The target is a secreted protein, or possibly one domain of it: MKRIGLLIAALAAFHATASSPQAWAESERAMRAACLKASGLKNARVEGDIIHYGDDVGYSALFIGGRYPQPFMKNQPGRELCLYQRATQKAAVQAMEGD

The starting binder is an antibody Fv: VH: QVQLVQSGAEVKKPGSSVKVSCKASGYTFTDDFISWVRQAPGQGLEYLGIISPDDGDINYNEKFKGRVTITADKSTSTAYMELSSLRSEDTAVYYCARFNDDEKGIPEGMDVWGQGTMVTVSS VL: DVVMTQSPLSLPVTLGQPASISCRSSQSLLFLGGTTLLYWFQQRPGQSPRRLIYKVSNRASGVPDRFSGSGSGTDFTLKISRVEAEDVGVYYCMQLDTPPFTFGQGTKLEIK

Computed backbone of the complex, before any changes:
């Protein structure tokens, strides 16, 4: 499990600055960074837009594309779903192409 | 019967290199990976790297900082591991192991192991 | 690197009694298709390692049914229902999810 390095931005978004455009931009940058850090793919990149769920669910999501680093996957392209818990700033990823 | 037979024990001086061979038989050499693992005396197992003999694709454990070279020769069904710039802490038994997958490409792991090759680096 | 932590490191057991070995990973080993890439090996004294369990709970060919594996996420267990004299050796867990592939420290099983 990996930690996010933007605790100050999360505090600001939680308490006083949740509605400001700058707070939202900082929050989304923190999410992308956390998701990429949590990714298991080589050359990982965020694909598409962030999907926000309401505060009653408290998560946001994005997709990550890249290549599998495991030798037995022979550099195949891969894709992950990242779930980001806004309250804790923790990201978790899961491979999408399950069999 | 699937077998991996390794070359014999070696005694080496610090700063030299060693090349250990691993001859495979009893299966199609290019169907599976060959991995290399070492074990220092009285210690645990340490992964060195893995090769796909089919296309020569390789993954190394970065801990060895380019000192390890893994190769495979399809014509002789033999994999090789070479460790350069030897140090006394490289004294270990070196194993090769077949790394196989299921039909979906999900690893079943190291199912067949060689007998091991003792490499002693005396300082 | 993914750290694999085994407990206990030394396991004296009376013949015929059960044994249990814990392995914990520093991160999830969950891979494609819901498959968890956790493996167990046995090394008898003076021998090469031998695969016991693959993908958490599948016994390798020739492994007696007194060996079983379980677990999920980051917590895994190897159990021997009734220890026999031939079970003496060192047991290693290994992860194949994240390069470099890593082993636990080993658990030495002894008959007391």
């Amino acid at each position: 499990m990996k930690r996010i390095g933007l605790l100050i931005a999360a505090l600001a978004a939680f308490h006083a600055t949740a509605s400001s455009p700058q707070a939202w931009a900082e929050s989304e940058r923190a999410m992308r960074a956390a998701c990429l850090k949590a990714s298991g793919l080589k050359n990982a990149r965020v694909e598409g837009d962030i999907i926000h769920y309401g505060d009653d669910v408290g998560y946001s999501a994005l997709f990550i594309g890249g290549r599998y680093p495991q030798p037995f996957m022979k550099n195949q392209p891969g894709r992950e779903l990242c779930l980001y818990q806004r309250a804790t700033q923790k990201a978790a990823v899961q491979a999408m192409e399950g069999d | 019967q699937v077998q991996l037979v390794q070359s014999g024990a070696e005694v080496k001086k610090p700063g030299s290199s060693v090349k250990v061979s691993c001859k495979a038989s009893g299966y199609t050499f290019t169907d599976d990976f060959i991995s290399w693992v070492r074990q220092a005396p009285g210690q645990g197992l340490e992964y060195l790297g893995i090769i796909s003999p089919d296309d020569g694709d390789i993954n190394y454990n970065e801990k060895f900082k380019g000192r390890v070279t893994i190769t495979a020769d399809k014509s002789t069904s033999t994999a090789y591991m070479e460790l350069s710039s030897l140090r006394s802490e490289d004294t270990a038994v070196y194993y090769c192991a077949r790394f196989n997958d299921d039909e979906k490409g999900i690893p079943e792991g190291m199912d067949v192991w060689g007998q091991g090759t003792m490499v002693t680096v005396s300082s | 690197d993914v750290v694999m932590t085994q407990s206990p490191l030394s396991l004296p057991v009376t013949l015929g009694q059960p044994a249990s070995i814990s392995c914990r990973s520093s991160q999830s080993l969950l891979f494609l298709g819901g498959t968890t890439l956790l493996y167990w090996f046995q090394q008898r004294p003076g021998q090469s390692p031998r695969r016991l369990i693959y993908k958490v709970s599948n016994r390798a060919s020739g492994v007696p049914d007194r060996f079983s594996g379980s677990g999920s996420g980051t917590d895994f267990t190897l159990k021997i229902s009734r220890v026999e004299a031939e079970d003496v050796g060192v047991y290693y867990c290994m992860q194949l999810d994240t390069p470099p592939f890593t082993f636990g420290q080993g658990t030495k099983l002894e008959i007391k």

The site comprises two stretches of the target, Y68 to K74 and Q94 to E97, with a hydrophobic helical patch at P71, F72 and M73. Numbering is sequential along each chain. All structures and binding outcomes here are computed, and none is measured. Each variant is made from and compared with the reference, the best design so far.

Q: Heavy-chain D55 forms a salt bridge with target K74, and light-chain F31 lies against target Y68, Q70, F72 and M73. Does heavy-chain D55N + light-chain F31L impair predicted binding?

A: Yes, severely. The variant cannot be placed reliably, so its contacts are unknown. Losing the charge, the aromatic ring or both could be responsible.

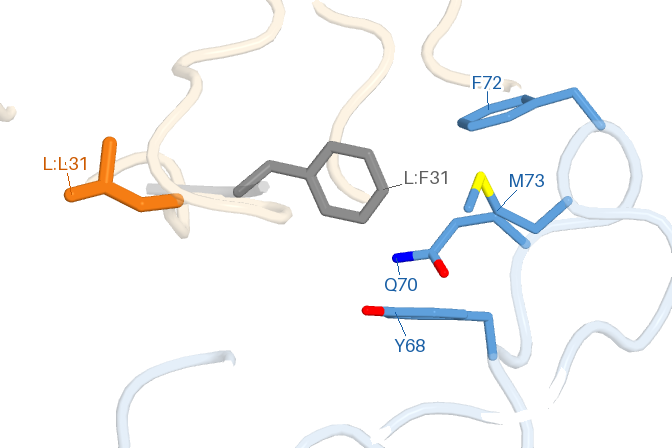
Light-chain F31L with target Y68, Q70, F72 and M73, showing the old side chain in gray, the new in orange and target residues in blue. These views use one predicted model apiece and draw its polar contacts as dashes; the text follows the consensus of the predictions, so the two can differ.

Q: Heavy-chain K104 has no steady target contact, while heavy-chain P107 rests on target F72. What would you anticipate from heavy-chain K104Y + P107M?

A: A decline in predicted binding. The pose is uncertain, but a long methionine may fit poorly where compact proline sits.

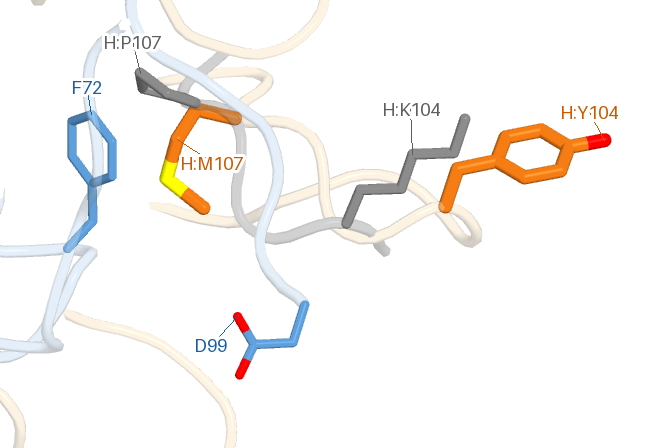
Heavy-chain K104Y + P107M with target F72 and D99.

Q: Heavy-chain P107 shares target F72 with light-chain F101, which also meets target P71. How would you characterise the impact of heavy-chain P107R + light-chain F101Y?

A: The modelled bound state is greatly destabilised, and no dependable pose emerges. Both substitutions bring polar groups to a hydrophobic patch, where burial is probably costly.

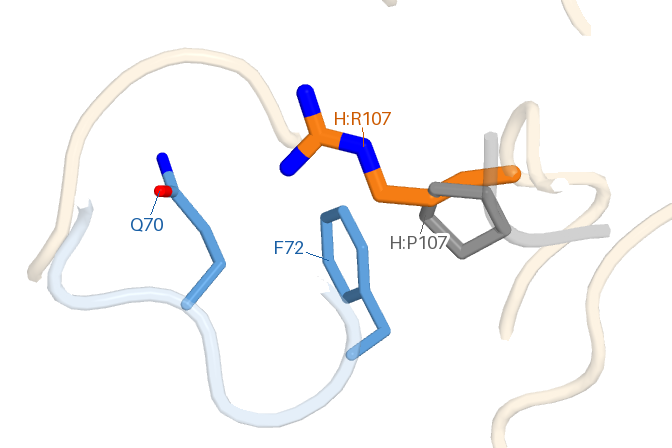
Heavy-chain P107R with target Q70 and F72.

Q: Heavy-chain F33 contacts target F72 and K74, and light-chain D97 makes a backbone hydrogen bond to target Q70. Briefly: heavy-chain F33D + light-chain D97T and binding?

A: The pair impairs predicted binding and leaves the geometry unresolved. Aspartate may be a poor replacement for a ring beside target F72, even with a lysine nearby.

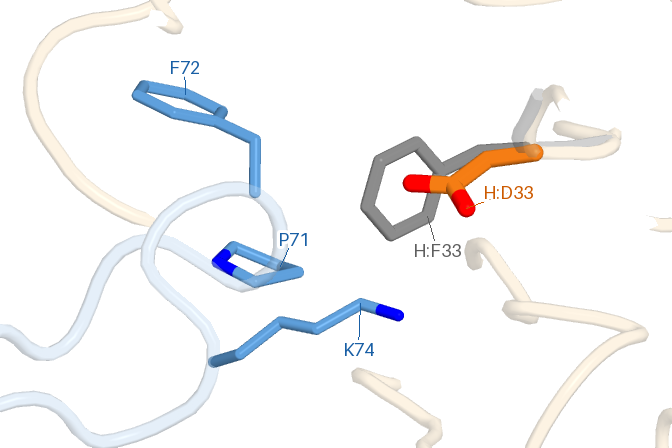
Heavy-chain F33D, laid onto the earlier design's pose, with target P71, F72 and K74.

Q: Heavy-chain S52 hydrogen-bonds to target K74, and light-chain G33 has no lasting contact. Does heavy-chain S52D + light-chain G33Y hurt or help?

A: It helps predicted binding, and this variant becomes the reference. Heavy-chain D52 and D57 both gain salt bridges to target K74, while light-chain Y33 grazes target E97. Surrounding the lysine with carboxylates is a plausible reason, though the tyrosine may contribute.

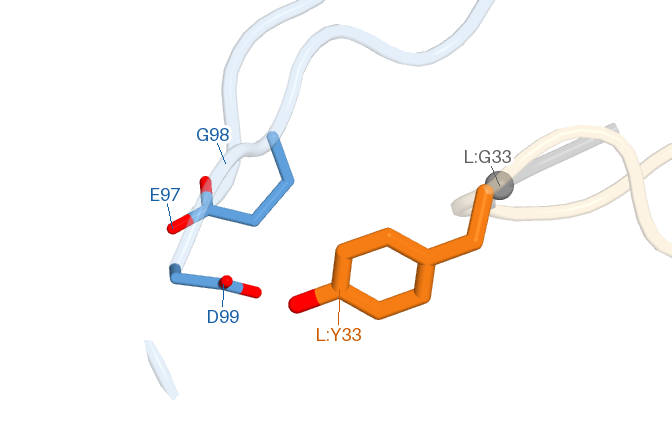
Light-chain G33Y with target E97, G98 and D99.

Q: Heavy-chain D101 makes no consistent contact, and light-chain L32 touches target Y68 and A95. Does heavy-chain D101L + light-chain L32I impair binding?

A: No, predicted binding improves, and both substitutions are carried forward. Heavy-chain L101 reaches target F72, and light-chain I32 stays against target Y68. Extra hydrophobic cover for the target's phenylalanine may explain the gain, although neither change is tested alone.

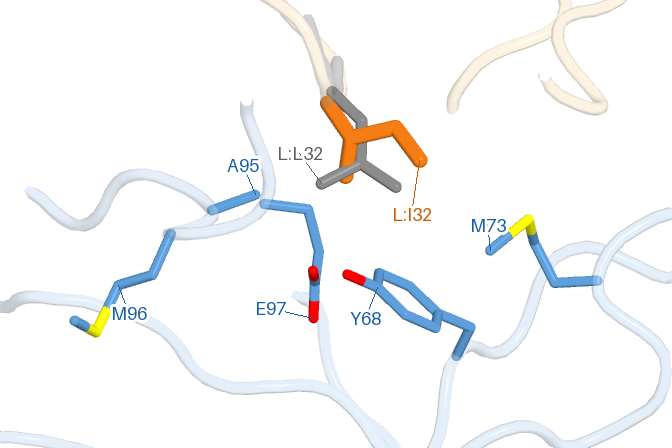
Light-chain L32I with target Y68, M73, A95, M96 and E97.

Q: Heavy-chain K104 still lacks a steady partner, whereas light-chain F31 spans target Y68, Q70, F72 and M73. How does heavy-chain K104N + light-chain F31Q affect the bound state?

A: It is strongly destabilised in the prediction. The asparagine finds no partner either, and the glutamine only brushes target A95. Light-chain I32 and L37 pick up some of the vacated contacts, but light-chain L30 leaves target Q94. Loss of the aromatic ring is the likelier cause.

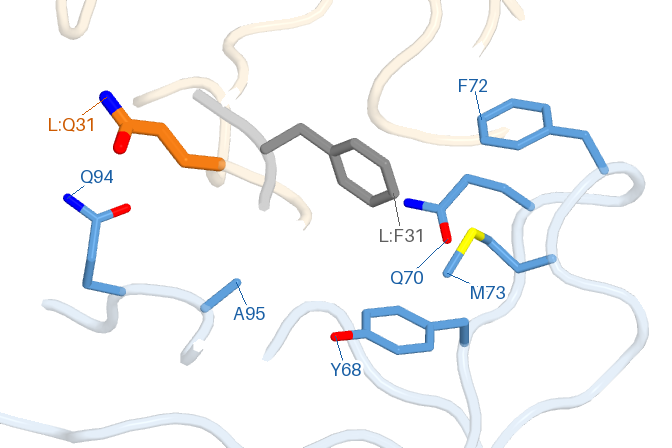
Light-chain F31Q with target Y68, Q70, F72, M73, Q94 and A95.

Q: Heavy-chain F99 presses against target F72, and light-chain Y33 now rests on target G98. What would you expect from heavy-chain F99V + light-chain Y33W?

A: A decline in computed binding. The tryptophan covers target E97 and G98, but the valine makes no steady contact, and heavy-chain F33 trades target K74 for P71. Valine is probably too short to reach target F72.

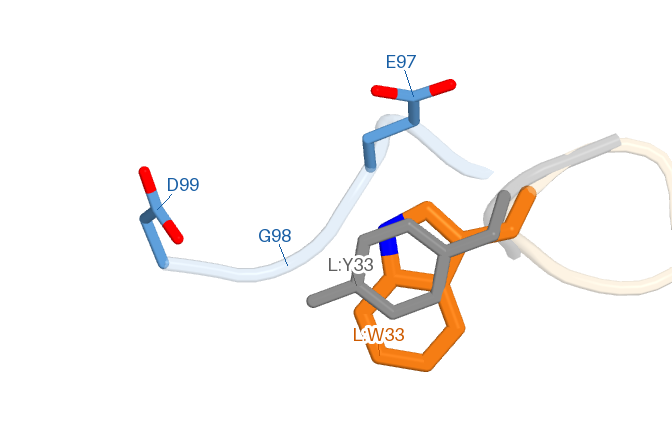
Light-chain Y33W with target E97, G98 and D99.

Q: Heavy-chain F99 meets target F72, and light-chain P99 meets target P69 and Q70. In brief, what does heavy-chain F99I + light-chain P99M do?

A: It impairs predicted binding. The methionine adds target P71, but the isoleucine misses target F72, and heavy-chain D55 and D57 lose their salt bridges. With valine also losing that contact, heavy-chain position 99 appears to prefer a ring.

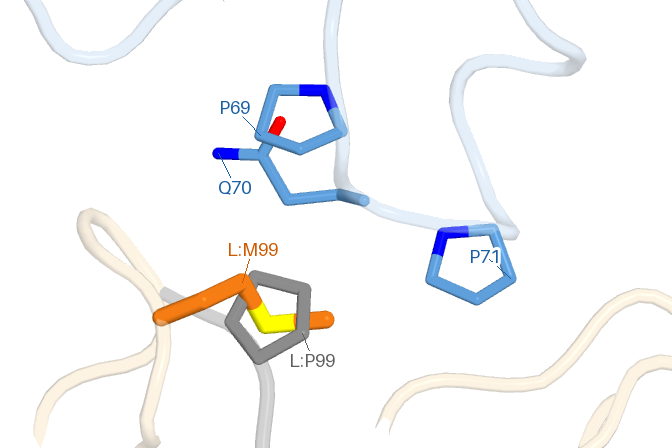
Light-chain P99M with target P69, Q70 and P71.

Q: Heavy-chain P107 sits on target F72, and light-chain D97 has its backbone hydrogen bond to target Q70. Would you say heavy-chain P107G + light-chain D97M hurts or helps?

A: It helps in the prediction, giving a new reference. The glycine hardly touches target F72, and the methionine keeps the backbone bond. Heavy-chain I106 now reaches target M73, light-chain L30 gains a backbone hydrogen bond to target Q94, and light-chain F31 exchanges target F72 for A95. Glycine's flexibility may let the heavy-chain loop settle differently, though the methionine's share is unknown.

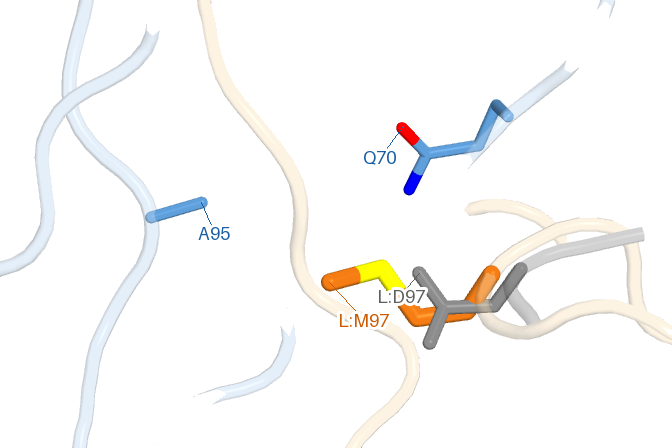
Light-chain D97M with target Q70 and A95.

Q: Heavy-chain G107 skims target F72, and light-chain I32 now contacts target Y68, A95, M96 and E97. Does heavy-chain G107V + light-chain I32T impair binding?

A: Yes, predicted binding falls sharply. The valine packs against target F72, but the threonine only grazes the isoleucine's partners, and the contacts just gained with target M73, Q94 and A95 disappear. A stiffer heavy-chain loop or a smaller, more polar light-chain residue could each account for this.

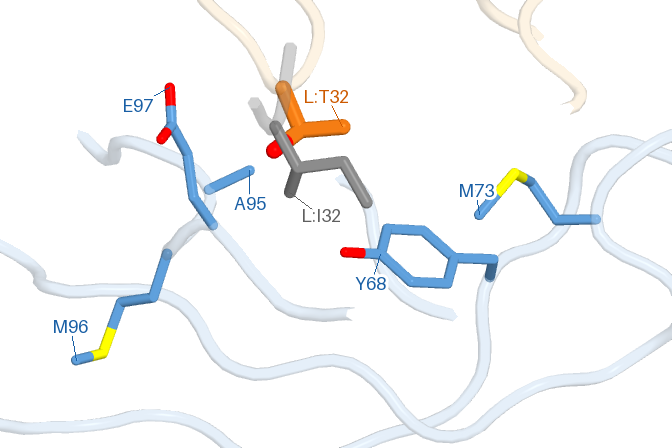
Light-chain I32T with target Y68, M73, A95, M96 and E97.

Q: Light-chain I32 lies across target Y68 and A95 to E97, and light-chain M97 has the backbone bond to target Q70. If you tried light-chain I32M + M97Q, what would you anticipate?

A: A large decline in predicted binding. The bond survives, but light-chain M32 holds only target Y68 and E97, and neighbouring contacts with target M73, Q94 and A95 are lost. Isoleucine's branched shape may matter beyond its hydrophobicity, although the glutamine could also be at fault.

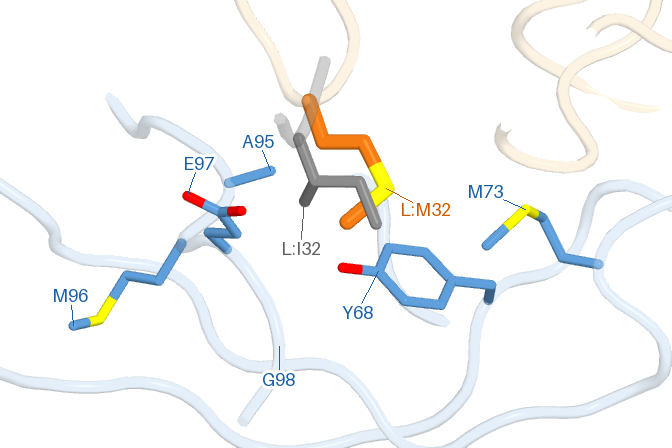
Light-chain I32M with target Y68, M73 and A95 to G98.

Q: Light-chain L30 packs against target Q94 and shares a backbone hydrogen bond with it, while light-chain M97 bonds to target Q70. How would you characterise the effect of light-chain L30K + M97T?

A: The modelled bound state is destabilised. The threonine retains its backbone bond, but the lysine scarcely meets target Q94, and light-chain F31 and I32 both lose target A95. Leucine may help hold this loop against the target's strand.

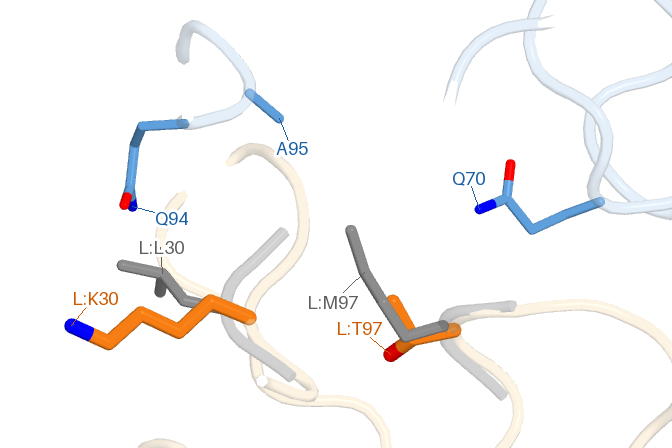
Light-chain L30K + M97T with target Q70, Q94 and A95.

Q: Light-chain F31 touches target Y68, Q70, M73 and A95, and light-chain P99 touches target P69. Briefly: light-chain F31T + P99F and binding?

A: The pair greatly impairs predicted binding. The threonine just brushes target Q70, the new phenylalanine meets target P71, and heavy-chain I50 loses that residue. Light-chain I32 picks up target G40, L41 and E80, suggesting that removing one ring and adding another shifts the pose.

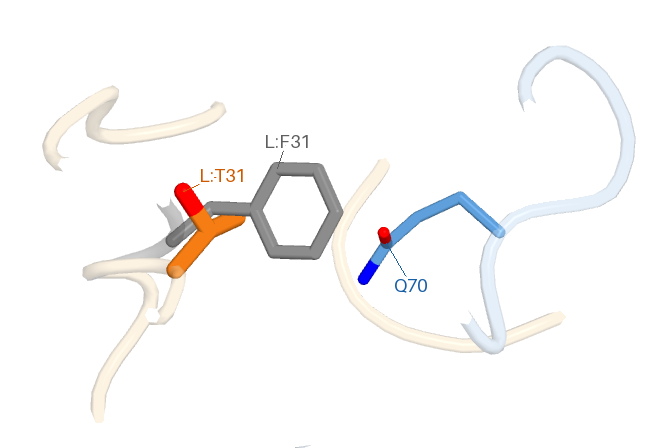
Light-chain F31T, with the old binder laid onto the new pose, and target Q70.

Q: Light-chain Y33 leans on target E97, and light-chain M97 bonds to target Q70. Does light-chain Y33R + M97T hurt or help?

A: It hurts predicted binding badly. The arginine keeps contact with target E97 and adds a backbone hydrogen bond, while the threonine preserves the bond to target Q70. Light-chain F31 regains target F72, and heavy-chain I106 loses target M73. These contacts do not explain so large a drop.

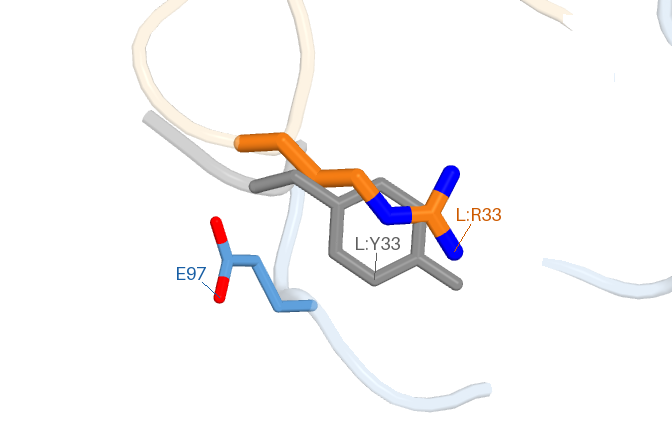
Light-chain Y33R with target E97.

The best design overall carries heavy-chain S52D + D101L + P107G and light-chain L32I + G33Y + D97M. Its interface is modelled with confidence, and it is predicted to bind far better than the start: VH: QVQLVQSGAEVKKPGSSVKVSCKASGYTFTDDFISWVRQAPGQGLEYLGIIDPDDGDINYNEKFKGRVTITADKSTSTAYMELSSLRSEDTAVYYCARFNLDEKGIGEGMDVWGQGTMVTVSS VL: DVVMTQSPLSLPVTLGQPASISCRSSQSLLFIYGTTLLYWFQQRPGQSPRRLIYKVSNRASGVPDRFSGSGSGTDFTLKISRVEAEDVGVYYCMQLMTPPFTFGQGTKLEIK

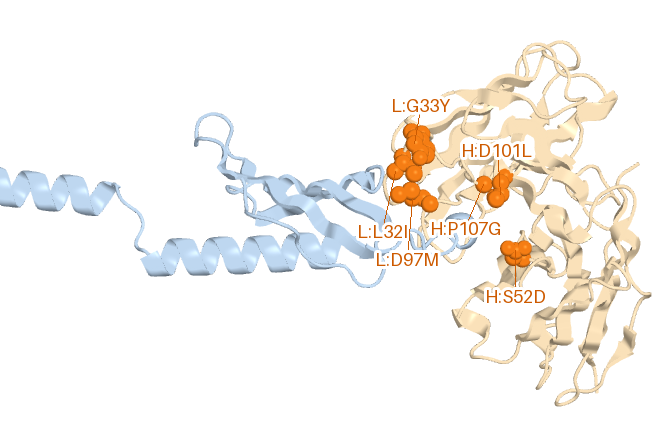
The final complex, with the target pale blue, the binder pale orange and side chains that differ from the start as orange spheres.

The predictions favor a hydrophobic enclosure for target P71, F72 and M73, built from aromatic heavy-chain F33 and F99 and light-chain F101, with aliphatic heavy-chain I50, L101 and I106 and light-chain L96. Beside it, they favor acidic heavy-chain D52, D55 and D57 around target K74, and a small, flexible glycine at heavy-chain position 107.

Across target Y68 and Q94 to E97, the preferred light-chain residues are leucine at 30, phenylalanine at 31, isoleucine at 32 and tyrosine at 33. Light-chain P99 suits target P69. Light-chain M97 belongs to the best combination, though its backbone bond to target Q70 also forms with other side chains.

The predictions disfavor removing the interface's aromatic rings, placing polar groups against target F72, and exchanging light-chain positions 30 to 33 for polar or long, flexible residues. Because the substitutions come in pairs, each single-position preference remains an inference.